A binder for this site must cover exposed greasy side chains on a largely helical surface while accommodating the polar and charged groups among them. The target is a DUF6124 family protein from an unclassified Pseudomonas, and the binder is a nanobody.

Target sequence: MKTQVNDDLPTSVFNVRPDLSSEEALVNASELLASASAMANEQAFSSSGSQRLQTFGLAQLIESAHLLVNKKRGQI

Starting nanobody: QVQLVESGGGSVQPGGSLRLSCVVSGYTSSDYIVGWFRQVPGKGLEWVSGIDTDDDDTYYADSVKGRFTISQDNAKNTVYLQMNSLKPEDTAMYYCAAMDVESPTGFTFSYWGKGTQVTVSS

Modelled complex:
Amino acid sequence: MKTQVNDDLPTSVFNVRPDLSSEEALVNASELLASASAMANEQAFSSSGSQRLQTFGLAQLIESAHLLVNKKRGQI
Amino acid sequence: QVQLVESGGGSVQPGGSLRLSCVVSGYTSSDYIVGWFRQVPGKGLEWVSGIDTDDDDTYYADSVKGRFTISQDNAKNTVYLQMNSLKPEDTAMYYCAAMDVESPTGFTFSYWGKGTQVTVSS
């Protein structure tokens, strides 16, 4: 019986398969970022004060990542 | 056309202070969120602090609370970031950015300055 539990984690515990192609990874990342962006915009719409300002920054970070992922997709 | 110009960056030793300025010109509306993002080379962008120019509501990242203070002088169309008790991990390019809260394109910062470098090292 193996005593080291972490040796098995990379292939069975993570949400990212080791055989995932770069194109598949970027498509999935773009879709996740679009979903996160929609959630952030909804939260910003319904919040106020410092929390709303925090959410504006979050929304910007998500959109920036989304643009970068889509730029890379266009390259491949 | 909205333009943002940062100034006040430089090199300081740990524990030092700097004040960044962001002069905003070309306003077509009076309700903007203005603030500061920073980027450490090789790291991601961080939302540091922001101010609502209409009501003075403010935001601070946990990493800068108690050390940084954002403020504005509407007569000069300027937003300030007072940075005290600076640490080596505050070393970054600091970008002023603005978002028009009435923009139809969602809640994103459409206007960016070119950045001002802050370096904190012995």
């Amino acid at each position: 019986m193996k005593t080291q539990v972490n040796d098995d984690l990379p292939t069975s515990v993570f949400n990212v398969r080791p055989d995932l192609s770069s194109e598949e990874a970027l498509v999935n990342a773009s879709e996740l970022l679009a979903s996160a962006s929609a959630m952030a915009n909804e939260q910003a719409f319904s919040s106020s004060g410092s929390q709303r300002l925090q959410t504006f920054g979050l929304a910007q970070l998500i959109e920036s990542a989304h643009l970068l992922v889509n730029k890379k997709r266009g390259q491949i | 056309q909205v333009q943002l110009v940062e100034s006040g960056g430089g090199s300081v030793q740990p524990g030092g202070s700097l004040r960044l300025s962001c002069v905003v010109s070309g306003y077509t509306s009076s309700d903007y969120i203005v603030g500061w993002f920073r980027q450490v080379p090789g790291k991601g962008l961080e939302w540091v602090s922001g101010i609502d120019t209409d009501d003075d509501d403010t935001y601070y990242a946990d990493s800068v609370k108690g050390r940084f203070t954002i403020s504005q002088d509407n007569a000069k169309n300027t937003v300030y970031l007072q940075m005290n008790s600076l640490k080596p991990e505050d070393t970054a390019m600091y970008y002023c950015a603005a978002m028009d809260v009435e923009s139809p394109t969602g809640f994103t910062f459409s206007y960016w300055g070119k950045g001002t470098q802050v370096t904190v090292s012995s």

Residues are numbered sequentially along each chain, without an antibody numbering scheme. All structures are computed, and every verdict on binding rests on prediction rather than measurement.

At the start, the binder's Ile33, Met99, Phe107 and Phe109 surround target Phe56. Its framework residues Phe37, Leu45, Trp47 and Trp112 cover the stretch from target Leu53 to Leu61, and its Asp52 forms a salt bridge with target Arg52. Each step modifies the best design so far, and swaps carry forward only if they improve on it.

## Step 1: Around the aromatic patch

Modeling suggests that with phenylalanine in place of Ile33, asparagine in place of Asp57, glutamine in place of Gly106 and methionine in place of Phe107, the binder loses much of its affinity. Originally, binder Ile33 touches target Leu53 and Phe56, while binder Phe107 spans target Asn41, Ala44, Phe45 and Phe56. Reshaping both may spoil the fit, but the variant has no reliable pose to inspect.

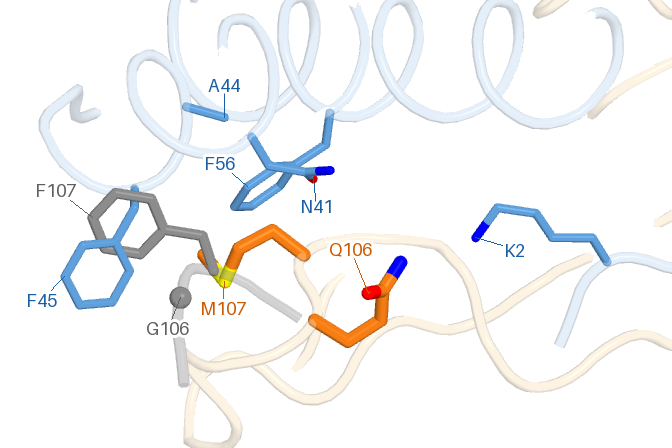
Methionine 107 and glutamine 106 near target Asn41, Phe45 and Phe56, with old side chains gray, new ones orange and target residues blue. Dashes in these pictures mark polar contacts in a single prediction; the text follows the consensus of the predictions, so the two can differ.

## Step 2: Positions 50, 99 and 109

Adding lysine in place of Gly50, valine in place of Met99 and asparagine in place of Phe109 should make binding far weaker. No dependable complex emerges. Binder Met99 and Phe109 both lie against target Phe56, which shorter replacements would probably cover less well.

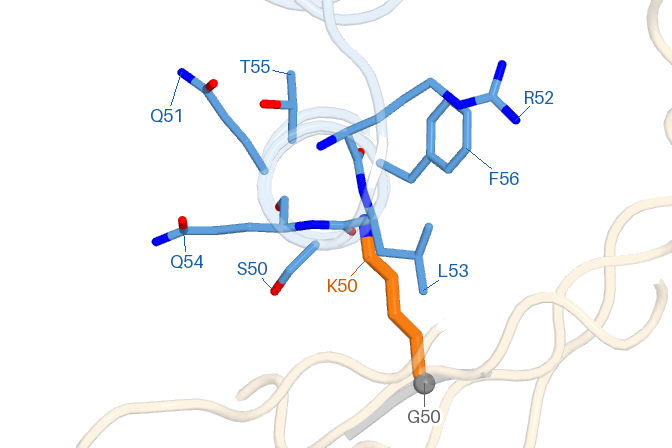
Lysine in place of Gly50, overlaid on the earlier pose near target Arg52, Leu53 and Gln54.

## Step 3: Leucines and a serine

Relative to the best design so far, leucine in place of Ile33, serine in place of Asp57 and leucine in place of Phe109 greatly weaken the predicted association. The pose is uncertain. Leucine preserves hydrophobicity, but may not reproduce the flat face that binder Phe109 offers target Phe56 and Gln60.

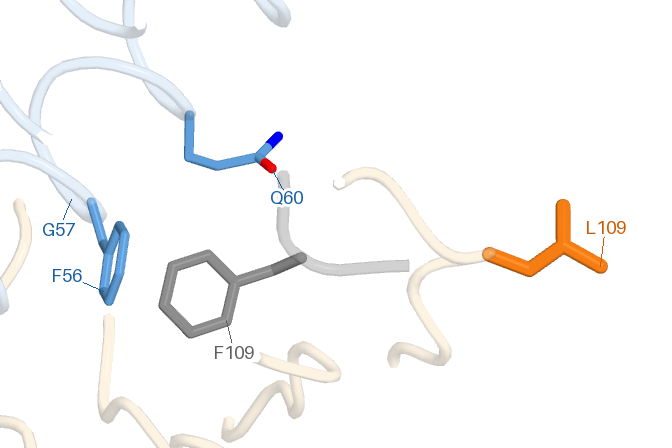
Leucine in place of Phe109, overlaid on the earlier pose beside target Phe56, Gly57 and Gln60.

## Step 4: Glycine and proline

With glycine in place of Ile33 and proline in place of Asp57, the computed result is a large loss in binding. Glycine removes the side chain that meets target Leu53 and Phe56, and proline constrains the CDR2 loop beside target Gly49. Either could explain the lack of a credible pose.

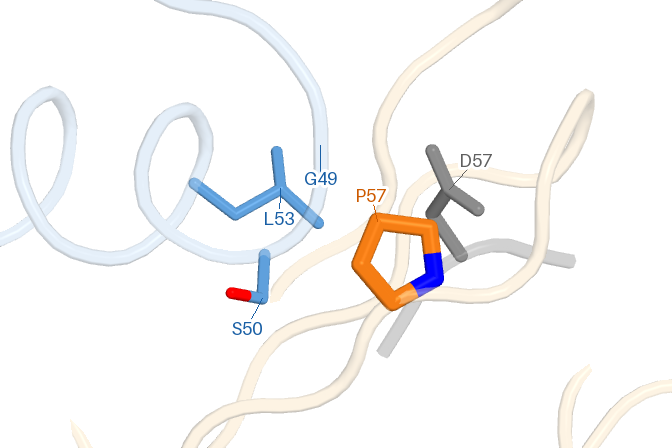
Proline in place of Asp57, with target Gly49, Ser50 and Leu53.

## Step 5: Basic residues in CDR3

Modeling suggests that the binder gains affinity with phenylalanine in place of Thr58, lysine in place of Met99, arginine in place of Pro104 and arginine in place of Phe107. Binder Phe58 keeps the backbone hydrogen bond to target Ser50, and binder Lys99 still lies against target Phe56.

The rest of CDR3 redistributes its contacts. Binder Arg104 reaches target Phe45, where proline made no lasting contact, and binder Arg107 leaves the aromatic patch for target Ala38. Binder Val101 now meets target Phe56, and the backbone of binder Gly106 bonds to target Asn41. Long basic side chains may suit this surface because their carbon stems pack while their tips stay hydrated. All four swaps carry forward.

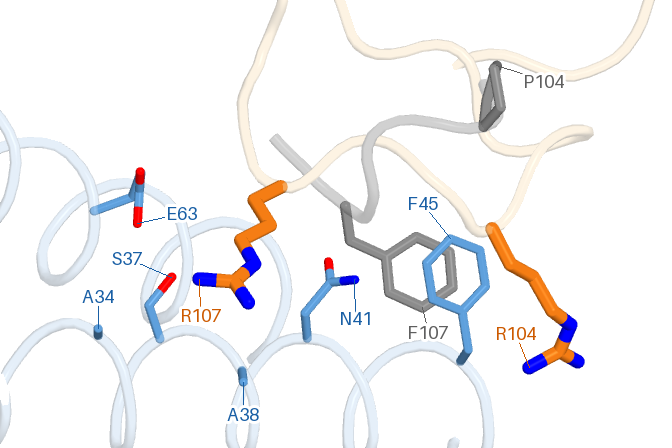
Arginines in place of Phe107 and Pro104 near target Ala38, Asn41 and Phe45, with the old binder overlaid on the new pose.

## Step 6: Positions 99 and 108

Adding proline in place of Lys99 and valine in place of Thr108 should weaken binding sharply. Binder Lys99 rests on target Phe56, and binder Thr108 on target Glu63. The variant cannot be placed reliably; proline may distort the base of CDR3, while valine offers the carboxylate no polar partner.

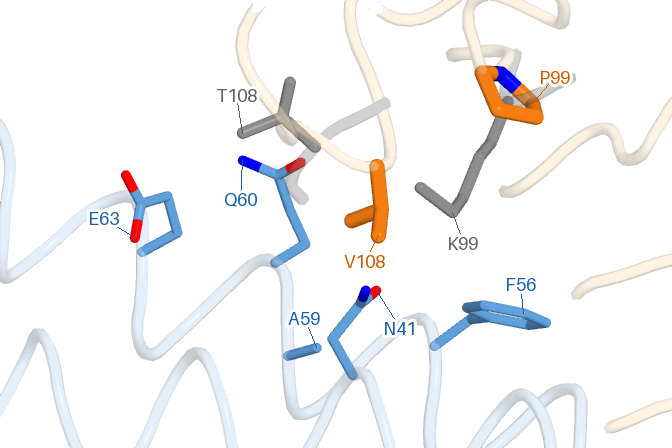
Valine 108 and proline 99, overlaid on the earlier pose near target Phe56, Gln60 and Glu63.

## Step 7: Histidine and threonine

Histidine in place of Asp57 and threonine in place of Arg104 greatly weaken the modeled association. The histidine still meets target Gly49, but the short threonine only grazes target Phe45. Binder Arg107 leaves target Ala38, and binder Trp47 loses its hydrogen bond to the backbone of target Leu53. A new bond from binder Thr108 to target Gln60 apparently cannot compensate.

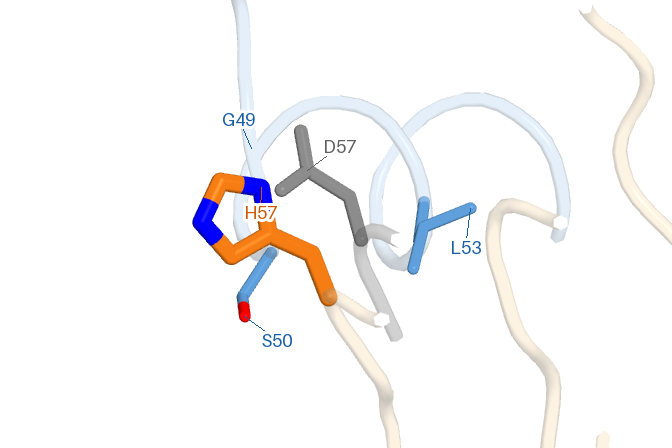
Histidine in place of Asp57, with target Gly49, Ser50 and Leu53.

## Step 8: Larger side chains in CDR3

With phenylalanine in place of Val101, arginine in place of Gly106 and glutamate in place of Thr108, the predicted result is a gain in binding. Where valine reached only target Phe56, the ring also meets target Phe45 and Arg52, plausibly covering more of the aromatic patch. Binder Arg107 gains a hydrogen bond to target Ser37 and a salt bridge with target Glu63.

Not every change looks helpful. Binder Arg106 only brushes target Asn41, giving up glycine's backbone bond, and binder Glu108 puts a like charge beside target Glu63. The three swaps carry forward together.

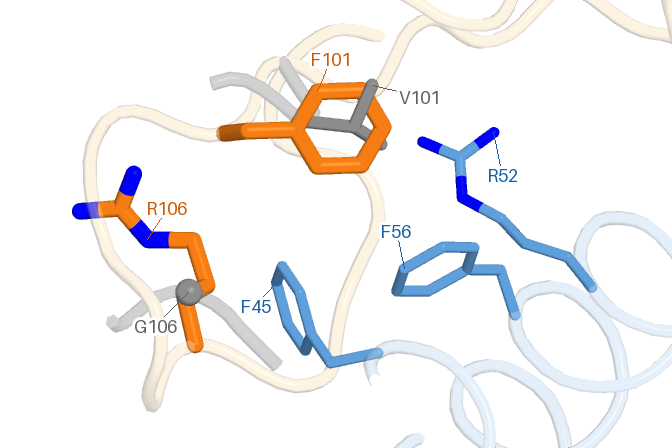
Phenylalanine in place of Val101 and arginine in place of Gly106, with target Phe45, Arg52 and Phe56.

## Step 9: Three charged positions

Modeling suggests a steep fall in affinity with glycine in place of Asp57, glycine in place of Arg104 and serine in place of Glu108. No trustworthy pose results. Serine should relieve repulsion from target Glu63, but binder Arg104, which now bonds through its backbone to target Asn41, gives up the side chain covering target Phe45.

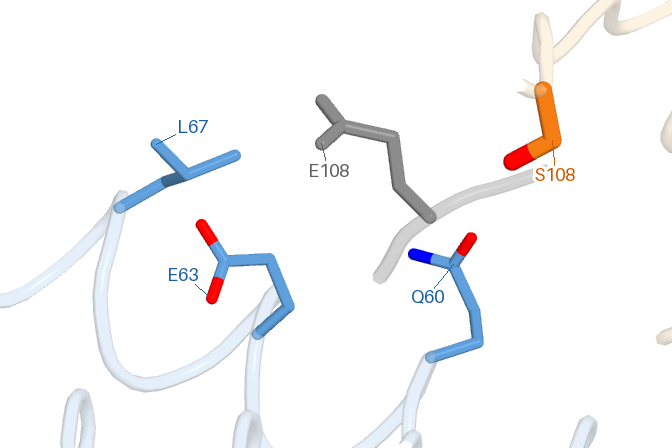
Serine in place of Glu108, overlaid on the earlier pose near target Gln60, Glu63 and Leu67.

## Step 10: Positions 59 and 110

Adding glycine in place of Tyr59 and aspartate in place of Ser110 should make binding tighter. The tyrosine's contacts with target Leu53 and Gln54 give way to a faint touch on target Ser50 and Leu53, and binder position 110 makes no persistent contact before or after.

Binder Trp47 trades its hydrogen bond for packing against target Leu53, binder Phe37 reaches target Gly57, and binder Phe58 loses its bond to target Ser50. Removing the ring may let the framework settle against the helix, though the contacts do not clearly explain the gain. Both swaps carry forward.

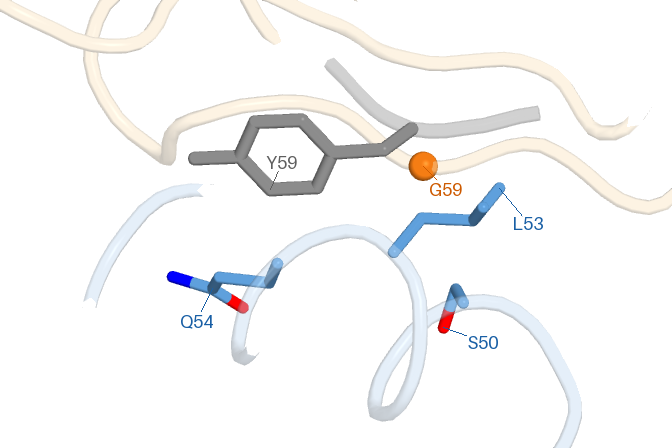
Glycine in place of Tyr59, with target Ser50, Leu53 and Gln54.

## Step 11: Glutamines and isoleucines

Glutamine in place of both Asp57 and Phe101, with isoleucine in place of both Arg104 and Arg107, weakens the predicted association. The glutamines hydrogen-bond to the backbone of target Gly49 and to target Arg52, respectively, but the ring covering target Phe45 and Phe56 is gone.

The isoleucines preserve much of the arginines' packing. They cannot keep the salt bridges, from binder 104 to target Glu42 and from binder 107 to target Glu63, or the bond to target Ser37. Packing alone appears insufficient here.

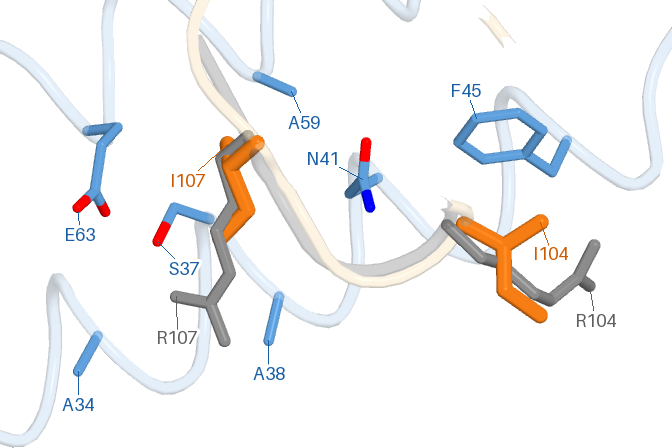
Isoleucines in place of Arg107 and Arg104, with target Ser37, Asn41, Phe45 and Glu63.

## Step 12: Positions 50, 57 and 104

With lysine in place of Gly50, asparagine in place of Asp57 and tyrosine in place of Arg104, the computed result is a large loss in binding. The pose is unresolved. Tyrosine cannot reproduce the salt bridge to target Glu42, and lysine may crowd target Leu53, which glycine only skims.

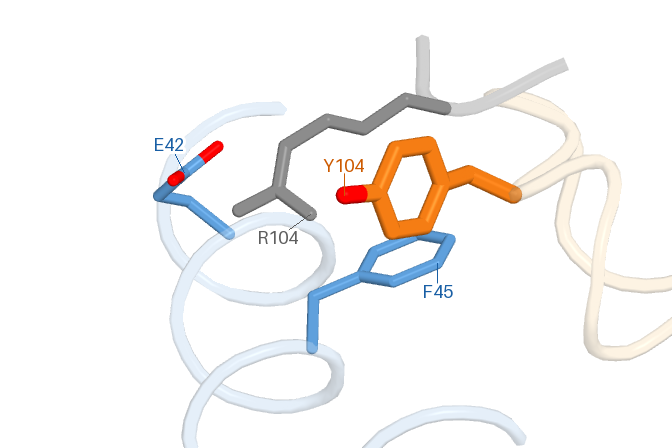
Tyrosine in place of Arg104, overlaid on the earlier pose beside target Glu42 and Phe45.

## Step 13: Aliphatic side chains

Modeling suggests that affinity drops greatly with valine in place of Ile51, leucine in place of Arg106 and methionine in place of Phe109. The first two positions remain marginal contacts, but methionine loses the ring's hold on target Phe56 and Gln60, along with the backbone bond to the latter. The binder shifts, and despite new polar contacts elsewhere, its Arg104 and Arg107 lose their bonds to target Asn41 and Ser37.

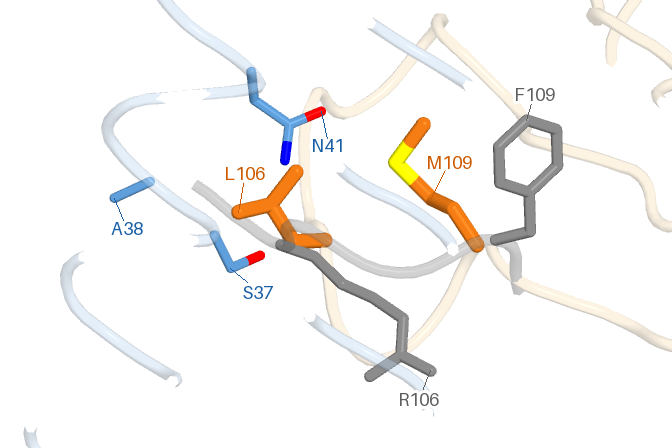
Methionine 109 and leucine 106, with target Ser37, Ala38 and Asn41 and the old binder overlaid on the new pose.

## Step 14: Two swaps in CDR2

Adding arginine in place of Gly50 and asparagine in place of Asp57 should make binding much weaker. As with lysine at binder position 50, no convincing pose forms. There may be little room beside target Leu53, and a positive charge could repel nearby target Arg52, although the asparagine may also contribute.

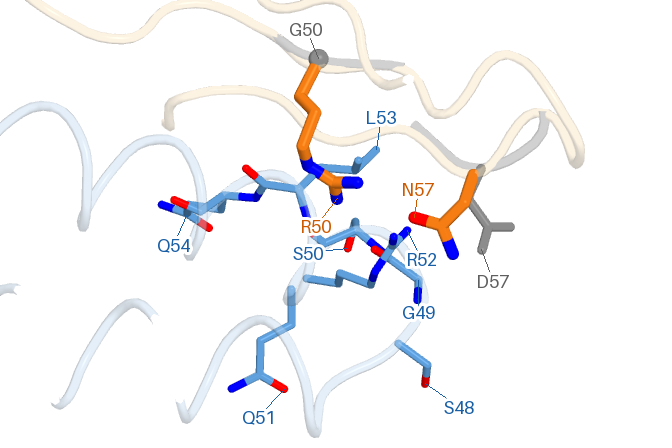
Arginine 50 and asparagine 57, overlaid on the earlier pose near target Gly49, Arg52 and Leu53.

## Step 15: Four starting residues

Threonine in place of Phe58, proline in place of Arg104, glycine in place of Arg106 and phenylalanine in place of Arg107 greatly weaken the modeled association. Threonine restores the backbone bond to target Ser50, and binder Phe107 returns to target Asn41, Phe45 and Phe56. However, both CDR3 salt bridges disappear and binder Phe101 loses target Phe45, suggesting that the two rings compete for one patch.

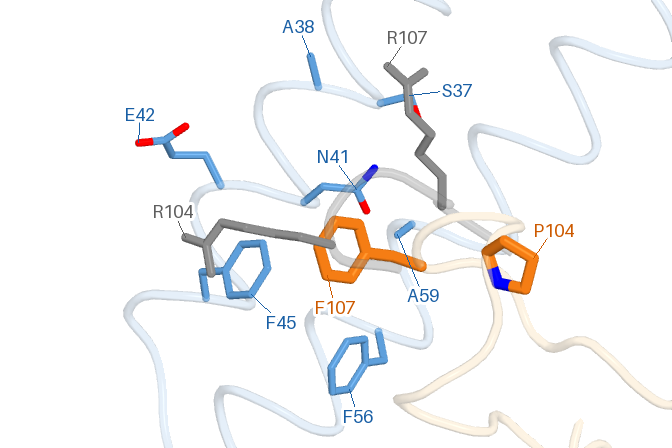
Phenylalanine in place of Arg107 and proline in place of Arg104, with target Asn41, Glu42, Phe45 and Phe56.

## Step 16: Positions 51, 99 and 105

With proline in place of Ile51, arginine in place of Lys99 and alanine in place of Thr105, the prediction is a large loss in binding. Binder Ile51 and Thr105 scarcely touch the target, so their contacts explain little. Proline may disrupt the binder's strand, or arginine may fit poorly against target Phe56; without a reliable pose, the cause stays open.

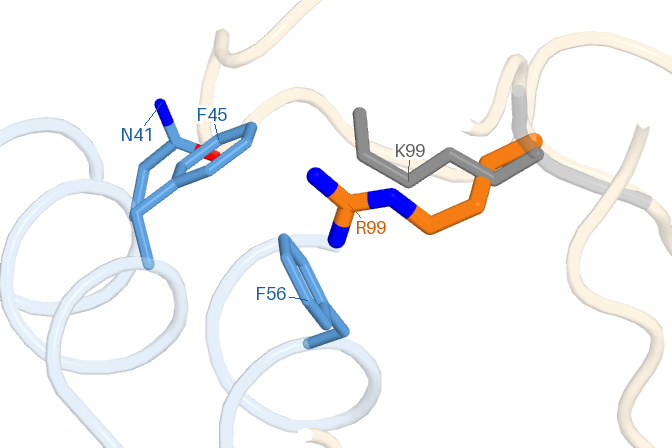
Arginine in place of Lys99, overlaid on the earlier pose near target Asn41, Phe45 and Phe56.

## Step 17: Position 57 and CDR3

Modeling suggests much lower affinity with leucine in place of Asp57, glycine in place of Arg104, alanine in place of Thr105 and tyrosine in place of Phe109. Leucine still meets target Gly49, and tyrosine retains the contacts with target Phe56 and Gln60. The visible losses lie elsewhere in CDR3: glycine gives up target Asn41 and Glu42 and hardly reaches target Phe45, while binder Arg107 loses its bonds to target Ser37 and Glu63.

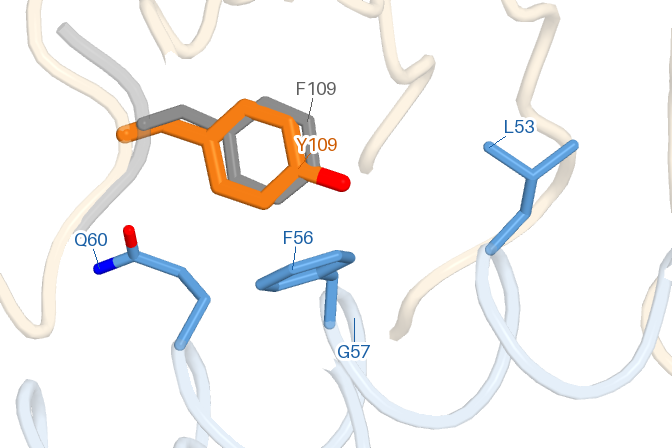
Tyrosine in place of Phe109, with target Leu53, Phe56, Gly57 and Gln60.

## What the target asks of a binder

The best design is that of step 10, which also carries the swaps of steps 5 and 8. Its interface is modeled with confidence, and it is predicted to bind far better than the start.

Final nanobody: QVQLVESGGGSVQPGGSLRLSCVVSGYTSSDYIVGWFRQVPGKGLEWVSGIDTDDDDFGYADSVKGRFTISQDNAKNTVYLQMNSLKPEDTAMYYCAAKDFESRTRREFDYWGKGTQVTVSS

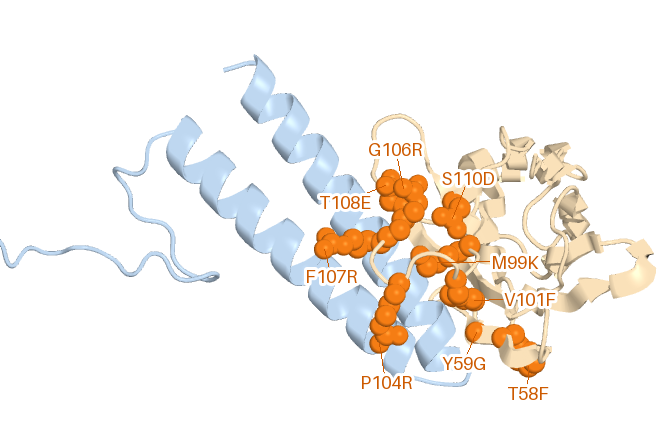
The final complex, with the target pale blue, the binder pale orange and side chains that differ from the start as orange spheres.

The predictions favor a hydrophobic center with charged partners at its edge. Binder Ile33, the stem of Lys99 and the rings of Phe101 and Phe109 surround target Phe56, while the binder's hydrophobic framework residues Phe37, Leu45, Trp47 and Trp112 cover the helix from target Leu53 to Leu61. Arginines at binder positions 104 and 107 combine packing with salt bridges to target Glu42 and Glu63, and binder Asp52 pairs with target Arg52.

The models also favor glycine at binder positions 50 and 59 and keeping Asp57. They argue against long basic side chains at 50, uncharged replacements at 104 and 107, and removing the ring at 101 or 109. Because every swap arrives with others, these preferences are inferences from combinations, and no single residue can claim the credit.